# Substitutions in a nanobody directed at a nucleotidyltransferase domain-containing protein

The nanobody covered a surface of the target, a nucleotidyltransferase domain-containing protein, formed by one face of a helix, a neighboring strand and the surrounding loops. This surface mixed exposed hydrophobic side chains with several acidic ones.

Target sequence: MMKEGTVDPEVLEEIIRRIVACSNPEKIVLFGSGARGEMGPASDIDLLVIKSGEFDAGSLTEEIYMNLIGIGKAVDIIVISSLDMERFRNSPYFIVYPALQQGREVYHAGEVST

Starting nanobody sequence: QVQLVESGGGLVQPGGSLRLSCAASGSISRPIITGWYRQAPGEQRESVASMGSRGRIYYADSVKGRFTISRDNAKNTVALQMNSLKPEDTAVYYCHAVYYEYGLYRNYWGQGTQVTVSS

Folding the sequences together gives this model.
């Protein structure tokens, strides 16, 4: 039985696997109530997906959402480029600033392969 | 700011039908994903049906063949036709959509509409 208030580790692992498979991101950050251990039954899983290189943000976001539909959980995805992350990571006006300051990294590319 | 408003919930007997509708306002674009989630008391919110901007449709196994999602782009609405309703379908149903706003794709949720399937 998993502890209440946290994301089920098996569910999180499958979500990460699907995101990595379709988007090959540099890293993924869990934020919001899931990162704080404060999830209630109505809480969404909040993930920031950071990707390097050139990509169409709209197409990538749609592809990620479509690949997560079968997971059966409500997951809120925000996609940003590594360039935008580095440009604005210390700006309080950047809309994802709280996630970058208070989130927990749950995936980083290169930890498994080259 | 996008606002999503659900309608069409209510009380229905087993085997009955309901049609949920979700009207979106405040958007200058179409959503890349739109759909329906539901939450029964004490349970986590789960996906029921979703539709992508390119036409891909997903249904939860528990509702396949009974529920149909549709979209009217001219009216900026998404609907869920629910047939052959069962007591297990009792839940608050939430409209969900993802829109491009201010440089990011952002999630929006409606307030929810109650569906109760009971004798």

Residues are numbered sequentially along each chain, not by an antibody scheme. Initially, CDR1 and CDR2 lay along the target helix running from Ala57 to Gly70. CDR3 touched that helix as well as target Asp76 and Ile95, and the framework met the target loops around Asp44 and Ala74. All structures and outcomes here were computed, with no affinity measurements to support them.

## 1. Isoleucine 33 to arginine

Changing isoleucine 33 to arginine in CDR1 made predicted affinity far lower than for the starting design, which remained the reference, meaning the best design so far. Ile33 had rested against target Tyr65 and Met66, whereas the variant could not be placed reliably. That hydrophobic patch probably accommodated a charge poorly.

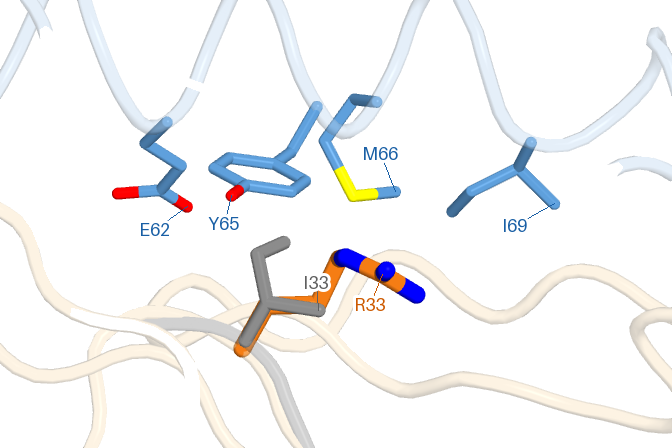
Isoleucine 33 to arginine, overlaid on the earlier pose, with the old side chain gray, the new one orange, and target Glu62, Tyr65, Met66 and Ile69 blue. In every panel, a dashed line is a polar contact in that particular model; the text goes by what most predictions agree on, which may be fewer bonds.

## 2. Glutamate 101 to arginine

Glutamate 101 to arginine, in CDR3, scored above the reference and was carried forward. Neither residue held a lasting contact with the target, although binder Asn107 gained packing against target Tyr65 and a hydrogen bond to target Asp76. The charge reversal may have suited the acidic surface, but no direct contact explained the gain.

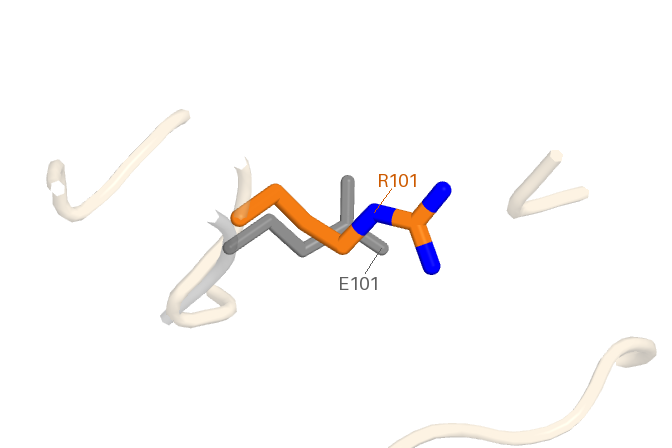
Glutamate 101 to arginine, with no target residue near enough to be shown.

## 3. Isoleucine 32 to leucine

Substituting leucine for isoleucine 32 in CDR1 left predicted affinity essentially unchanged, and the reference stood. Both isomers lay against target Gly58, Thr61 and Glu62, so branching appeared to matter little.

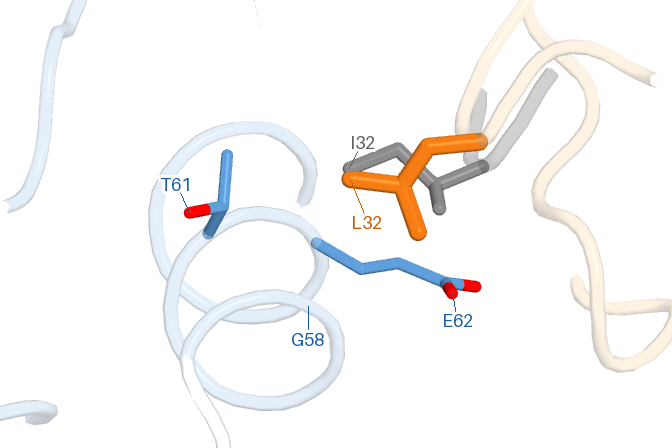
Isoleucine 32 to leucine beside target Gly58, Thr61 and Glu62.

## 4. Tyrosine 105 to threonine

The calculation disfavored tyrosine 105 to threonine in CDR3, and it was dropped. The ring had covered target Ala57 and Gly58, while threonine met target Thr61 instead. Binder Tyr100 took over the vacated patch, but binder Asn107 lost its contacts with target Asp76. A broad ring plausibly fitted these small helix residues better than a short, branched side chain.

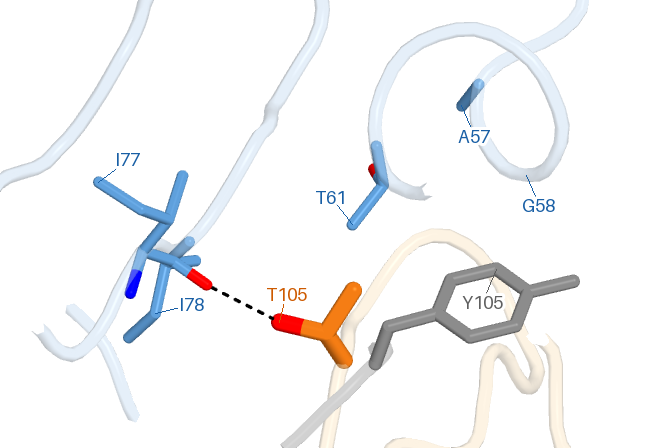
Tyrosine 105 to threonine near target Ala57, Gly58 and Thr61.

## 5. Tyrosine 58 to isoleucine and tyrosine 105 to lysine

A design combining tyrosine 58 to isoleucine in CDR2 with tyrosine 105 to lysine in CDR3 scored far below the reference. Ile58 kept target Ile69 but exchanged target Gly70 for Met66. Lys105 left target Ala57 and Gly58 to form a salt bridge with Asp76 and a hydrogen bond to the Ile77 backbone in the target strand. These polar contacts apparently did not compensate for lost packing, though this design alone could not separate the substitutions.

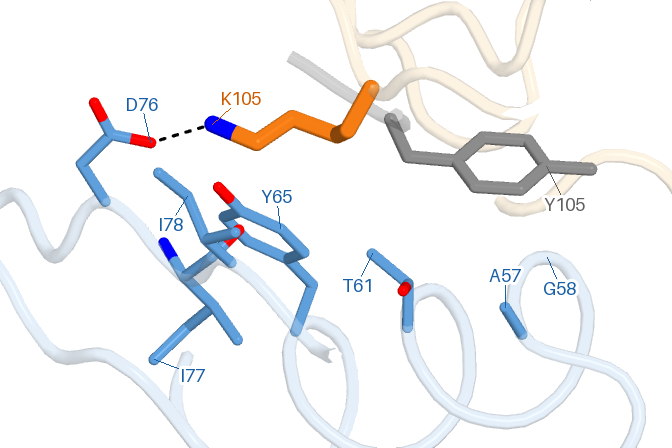
Tyrosine 105 to lysine with target Ala57, Gly58, Asp76 and Ile77.

## 6. Arginine 54 to tyrosine and valine 98 to alanine

Predicted affinity was lower with arginine 54 to tyrosine in CDR2 and valine 98 to alanine in CDR3, so neither was kept. Arg54 had formed a hydrogen bond to target Ser59 and a salt bridge with target Glu62, which tyrosine only grazed. Ala98 lost the valine's contact with target Tyr65. Either loss could have contributed.

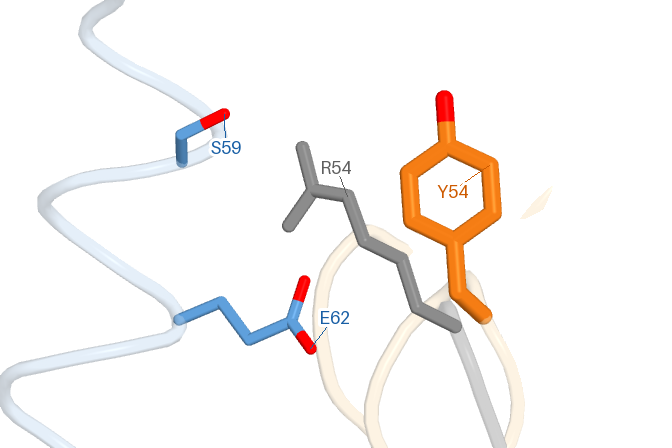
Arginine 54 to tyrosine beside target Ser59 and Glu62.

## 7. Arginine 54 to serine

Arginine 54 to serine scored level with the reference and was not adopted. The bond to target Ser59 and the salt bridge disappeared, but serine hydrogen-bonded to target Glu62 through both backbone and side chain. A positive charge thus seemed unnecessary here.

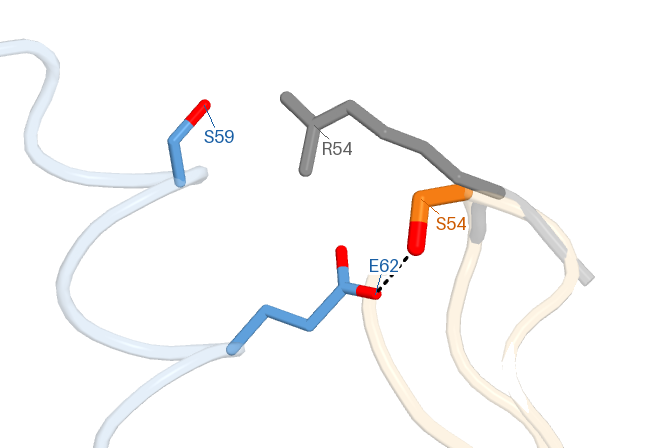
Arginine 54 to serine with target Ser59 and Glu62.

## 8. Arginine 54 to lysine

The calculation was also indifferent to arginine 54 to lysine, leaving the reference in place. Lysine made only marginal contact with target Glu62, so the arginine's bonds appeared dispensable. This pointed toward binder Ala98 as the liability in design 6, although a penalty specific to Tyr54 remained possible.

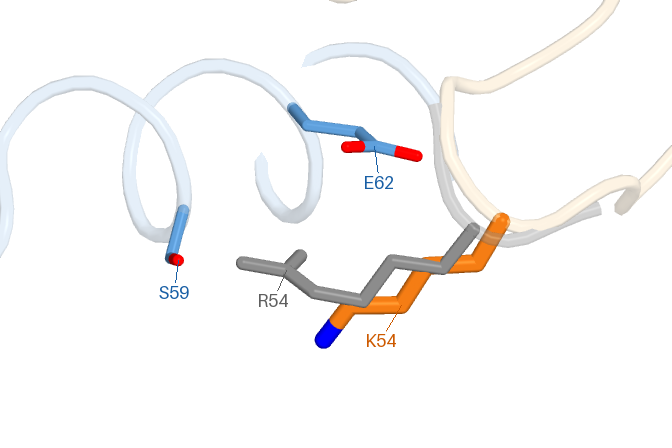
Arginine 54 to lysine near target Ser59 and Glu62.

## 9. Glycine 52 to lysine and arginine 56 to phenylalanine

Two CDR2 substitutions, glycine 52 to lysine and arginine 56 to phenylalanine, together scored below the reference and were discarded. Arg56 had paired with target Glu63 and leaned on target Met66, and phenylalanine did neither. Lys52 pressed against target Glu62, which lost its hydrogen bond to the backbone of binder Ser53. The missing salt bridge, crowding by lysine, or both may have been responsible.

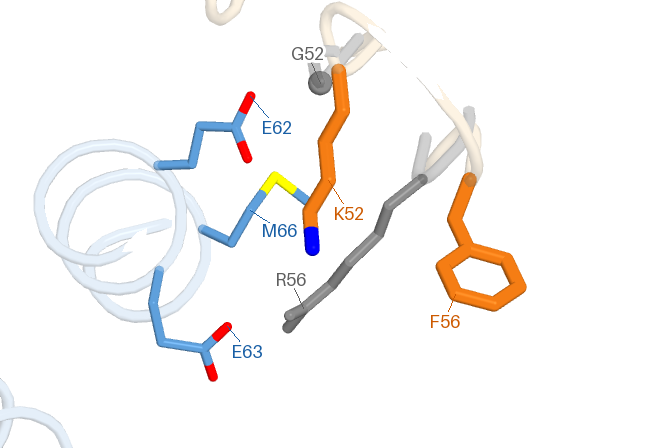
Glycine 52 to lysine and arginine 56 to phenylalanine with target Glu62, Glu63 and Met66.

## 10. Tyrosine 58 to phenylalanine

With tyrosine 58 to phenylalanine in CDR2, predicted affinity stayed about the same and the reference was retained. Both rings covered target Ile69 and Gly70 at the end of the helix, suggesting that the hydroxyl added little.

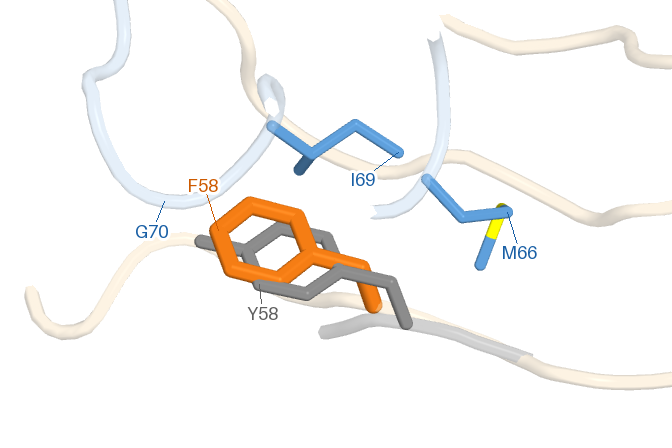
Tyrosine 58 to phenylalanine beside target Met66, Ile69 and Gly70.

## 11. Tyrosine 58 to isoleucine

Tyrosine 58 to isoleucine alone was neither favored nor disfavored, and was not kept. Isoleucine contacted target Met66 and Ile69, apparently an adequate hydrophobic replacement for the ring. The large loss in design 5 therefore most likely came from binder Lys105, alone or in combination.

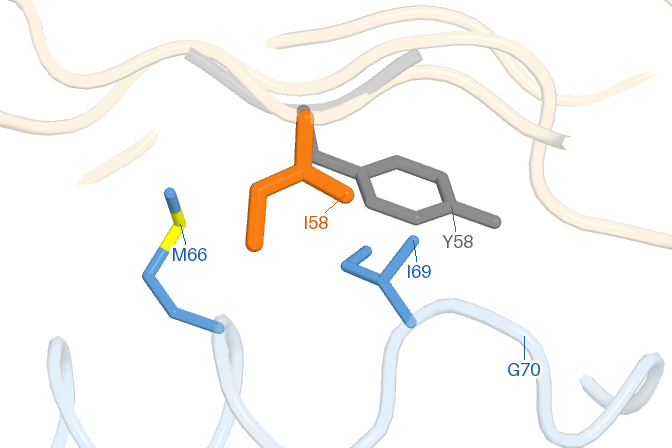
Tyrosine 58 to isoleucine with target Met66, Ile69 and Gly70.

## 12. Serine 53 to lysine

Serine 53 to lysine, in CDR2, scored on a par with the reference and did not replace it. The side-chain hydrogen bond to target Glu62 was lost, but the backbone bond persisted, which may explain the tolerance.

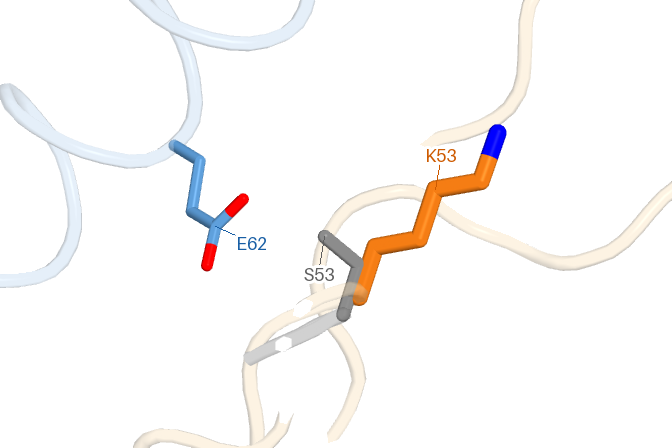
Serine 53 to lysine next to target Glu62.

## 13. Asparagine 107 to glycine

The calculation favored asparagine 107 to glycine in CDR3, and this design became the reference. Asparagine had packed against and hydrogen-bonded to target Tyr65 and Asp76, which glycine scarcely reached. Meanwhile, framework Gln39 and Ser47 gained contact with target Ala42 and Gly72, respectively, and binder Arg45 formed a main-chain hydrogen bond with target Pro41. Removing the side chain may have let the framework settle closer to these loops.

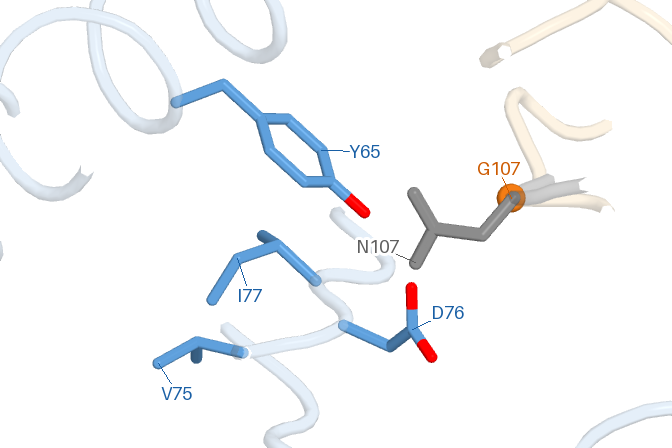
Asparagine 107 to glycine near target Tyr65, Val75, Asp76 and Ile77.

## 14. Isoleucine 32 to leucine and arginine 106 to leucine

Pairing isoleucine 32 to leucine in CDR1 with arginine 106 to leucine in CDR3 gave higher predicted affinity, and both were carried forward. Leu32 touched target Gly58 in addition to Thr61 and Glu62. Arg106 had lain against target Ile95, whereas Leu106 met target Ile78 and left Ile95 to binder Tyr102. Better hydrophobic matching by Leu106 was a plausible cause, since Leu32 had been neutral in design 3, but neither was tested alone on this reference.

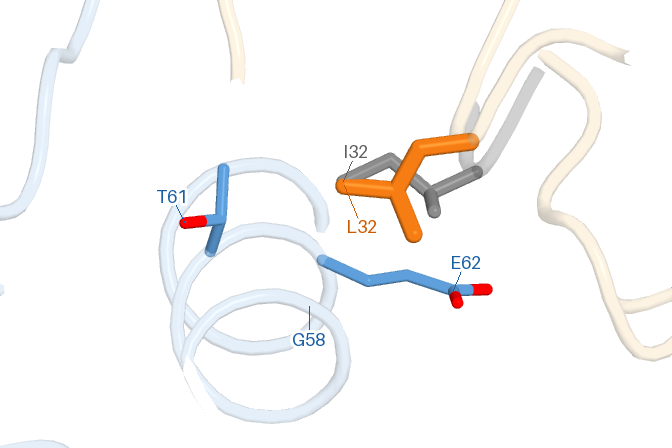
Isoleucine 32 to leucine with target Gly58, Thr61 and Glu62.

## 15. Tyrosine 105 to valine

Tyrosine 105 to valine was strongly disfavored by the calculation and was rejected. Tyrosine had spanned target Ala57, Gly58 and Thr61, but no dependable binding arrangement emerged with valine. As with threonine, a short, branched side chain seemed unable to replace the ring, even when hydrophobic.

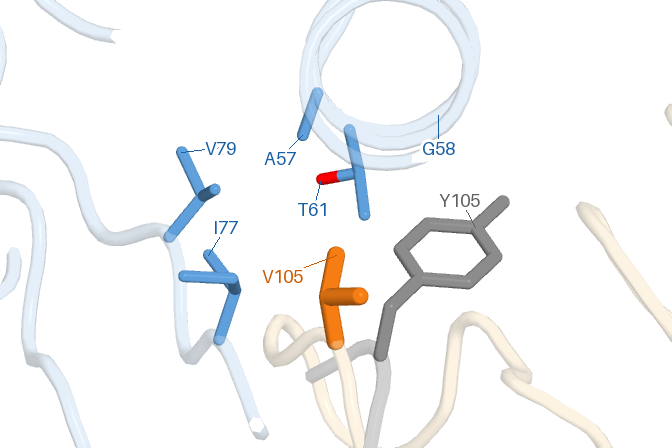
Tyrosine 105 to valine near target Ala57, Gly58 and Thr61.

## 16. Leucine 32 to glycine and tyrosine 105 to glutamate

Leucine 32 to glycine with tyrosine 105 to glutamate scored far below the reference, which was retained. Gly32 kept only a glancing contact with target Glu62. Glu105 still reached target Ala57, Gly58 and Thr61, but brought a carboxylate to an uncharged patch on an acidic helix. Lost packing and unsuitable charge could both have contributed.

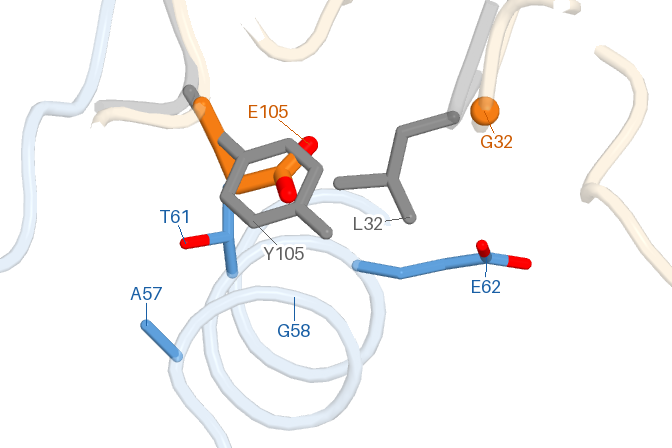
Leucine 32 to glycine and tyrosine 105 to glutamate with target Ala57, Gly58, Thr61 and Glu62.

## 17. Glycine 52 to serine

Glycine 52 to serine in CDR2 made no appreciable difference to predicted affinity and was not adopted. Serine hydrogen-bonded to target Glu62, which glycine had hardly contacted, and binder Arg54 gained a salt bridge to the same residue. Binder Ser53 lost its backbone bond there, so the changes may have offset one another.

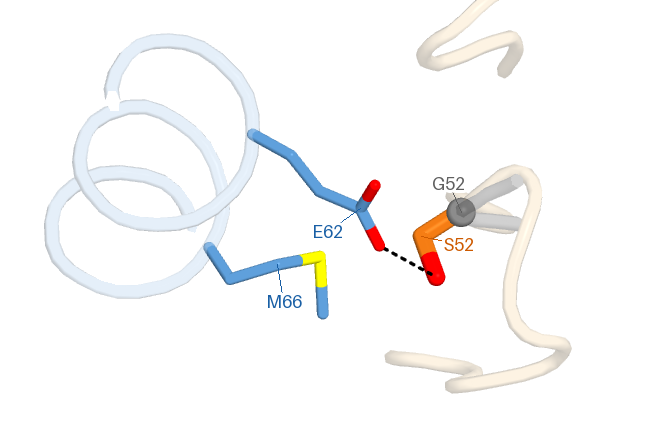
Glycine 52 to serine beside target Glu62 and Met66.

## Final design and target preferences

Design 14 was the best overall and scored far above the starting nanobody. It carried isoleucine 32 to leucine, glutamate 101 to arginine, arginine 106 to leucine and asparagine 107 to glycine, and its interface was predicted with confidence.

Final nanobody sequence: QVQLVESGGGLVQPGGSLRLSCAASGSISRPLITGWYRQAPGEQRESVASMGSRGRIYYADSVKGRFTISRDNAKNTVALQMNSLKPEDTAVYYCHAVYYRYGLYLGYWGQGTQVTVSS

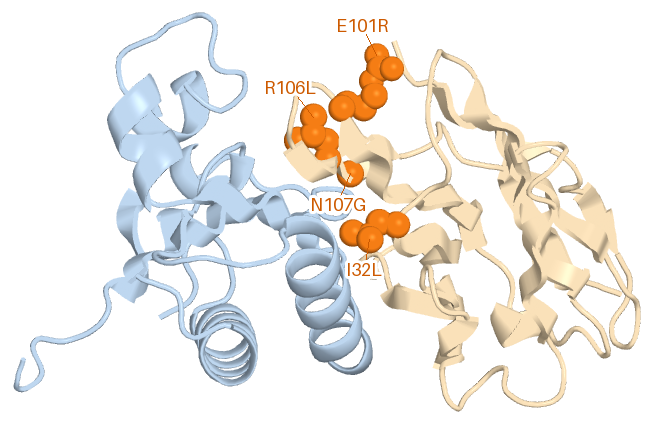
The final complex, with the target pale blue, the binder pale orange and the substituted side chains as orange spheres.

The predictions favored hydrophobic coverage of the target helix: tyrosine at binder position 105 over target Ala57, Gly58 and Thr61, leucine or isoleucine at 32, and binder Ile33 and Val98 against target Tyr65. In CDR3 they also favored arginine over glutamate at 101, glycine over asparagine at 107, and probably leucine at 106, facing target Ile78. Polar contacts completed the modelled interface, including binder Arg56 with target Glu63 and framework Trp109 with target Asp44 and Asp76.

Binder positions 52, 53, 54 and 58 tolerated the single substitutions tried, without predicted gain. The calculation disfavored arginine at 33 and every design that replaced Tyr105. On the weaker evidence of paired substitutions, it also argued against shrinking residues 32 or 98, and against adding bulk at 52 while removing Arg56.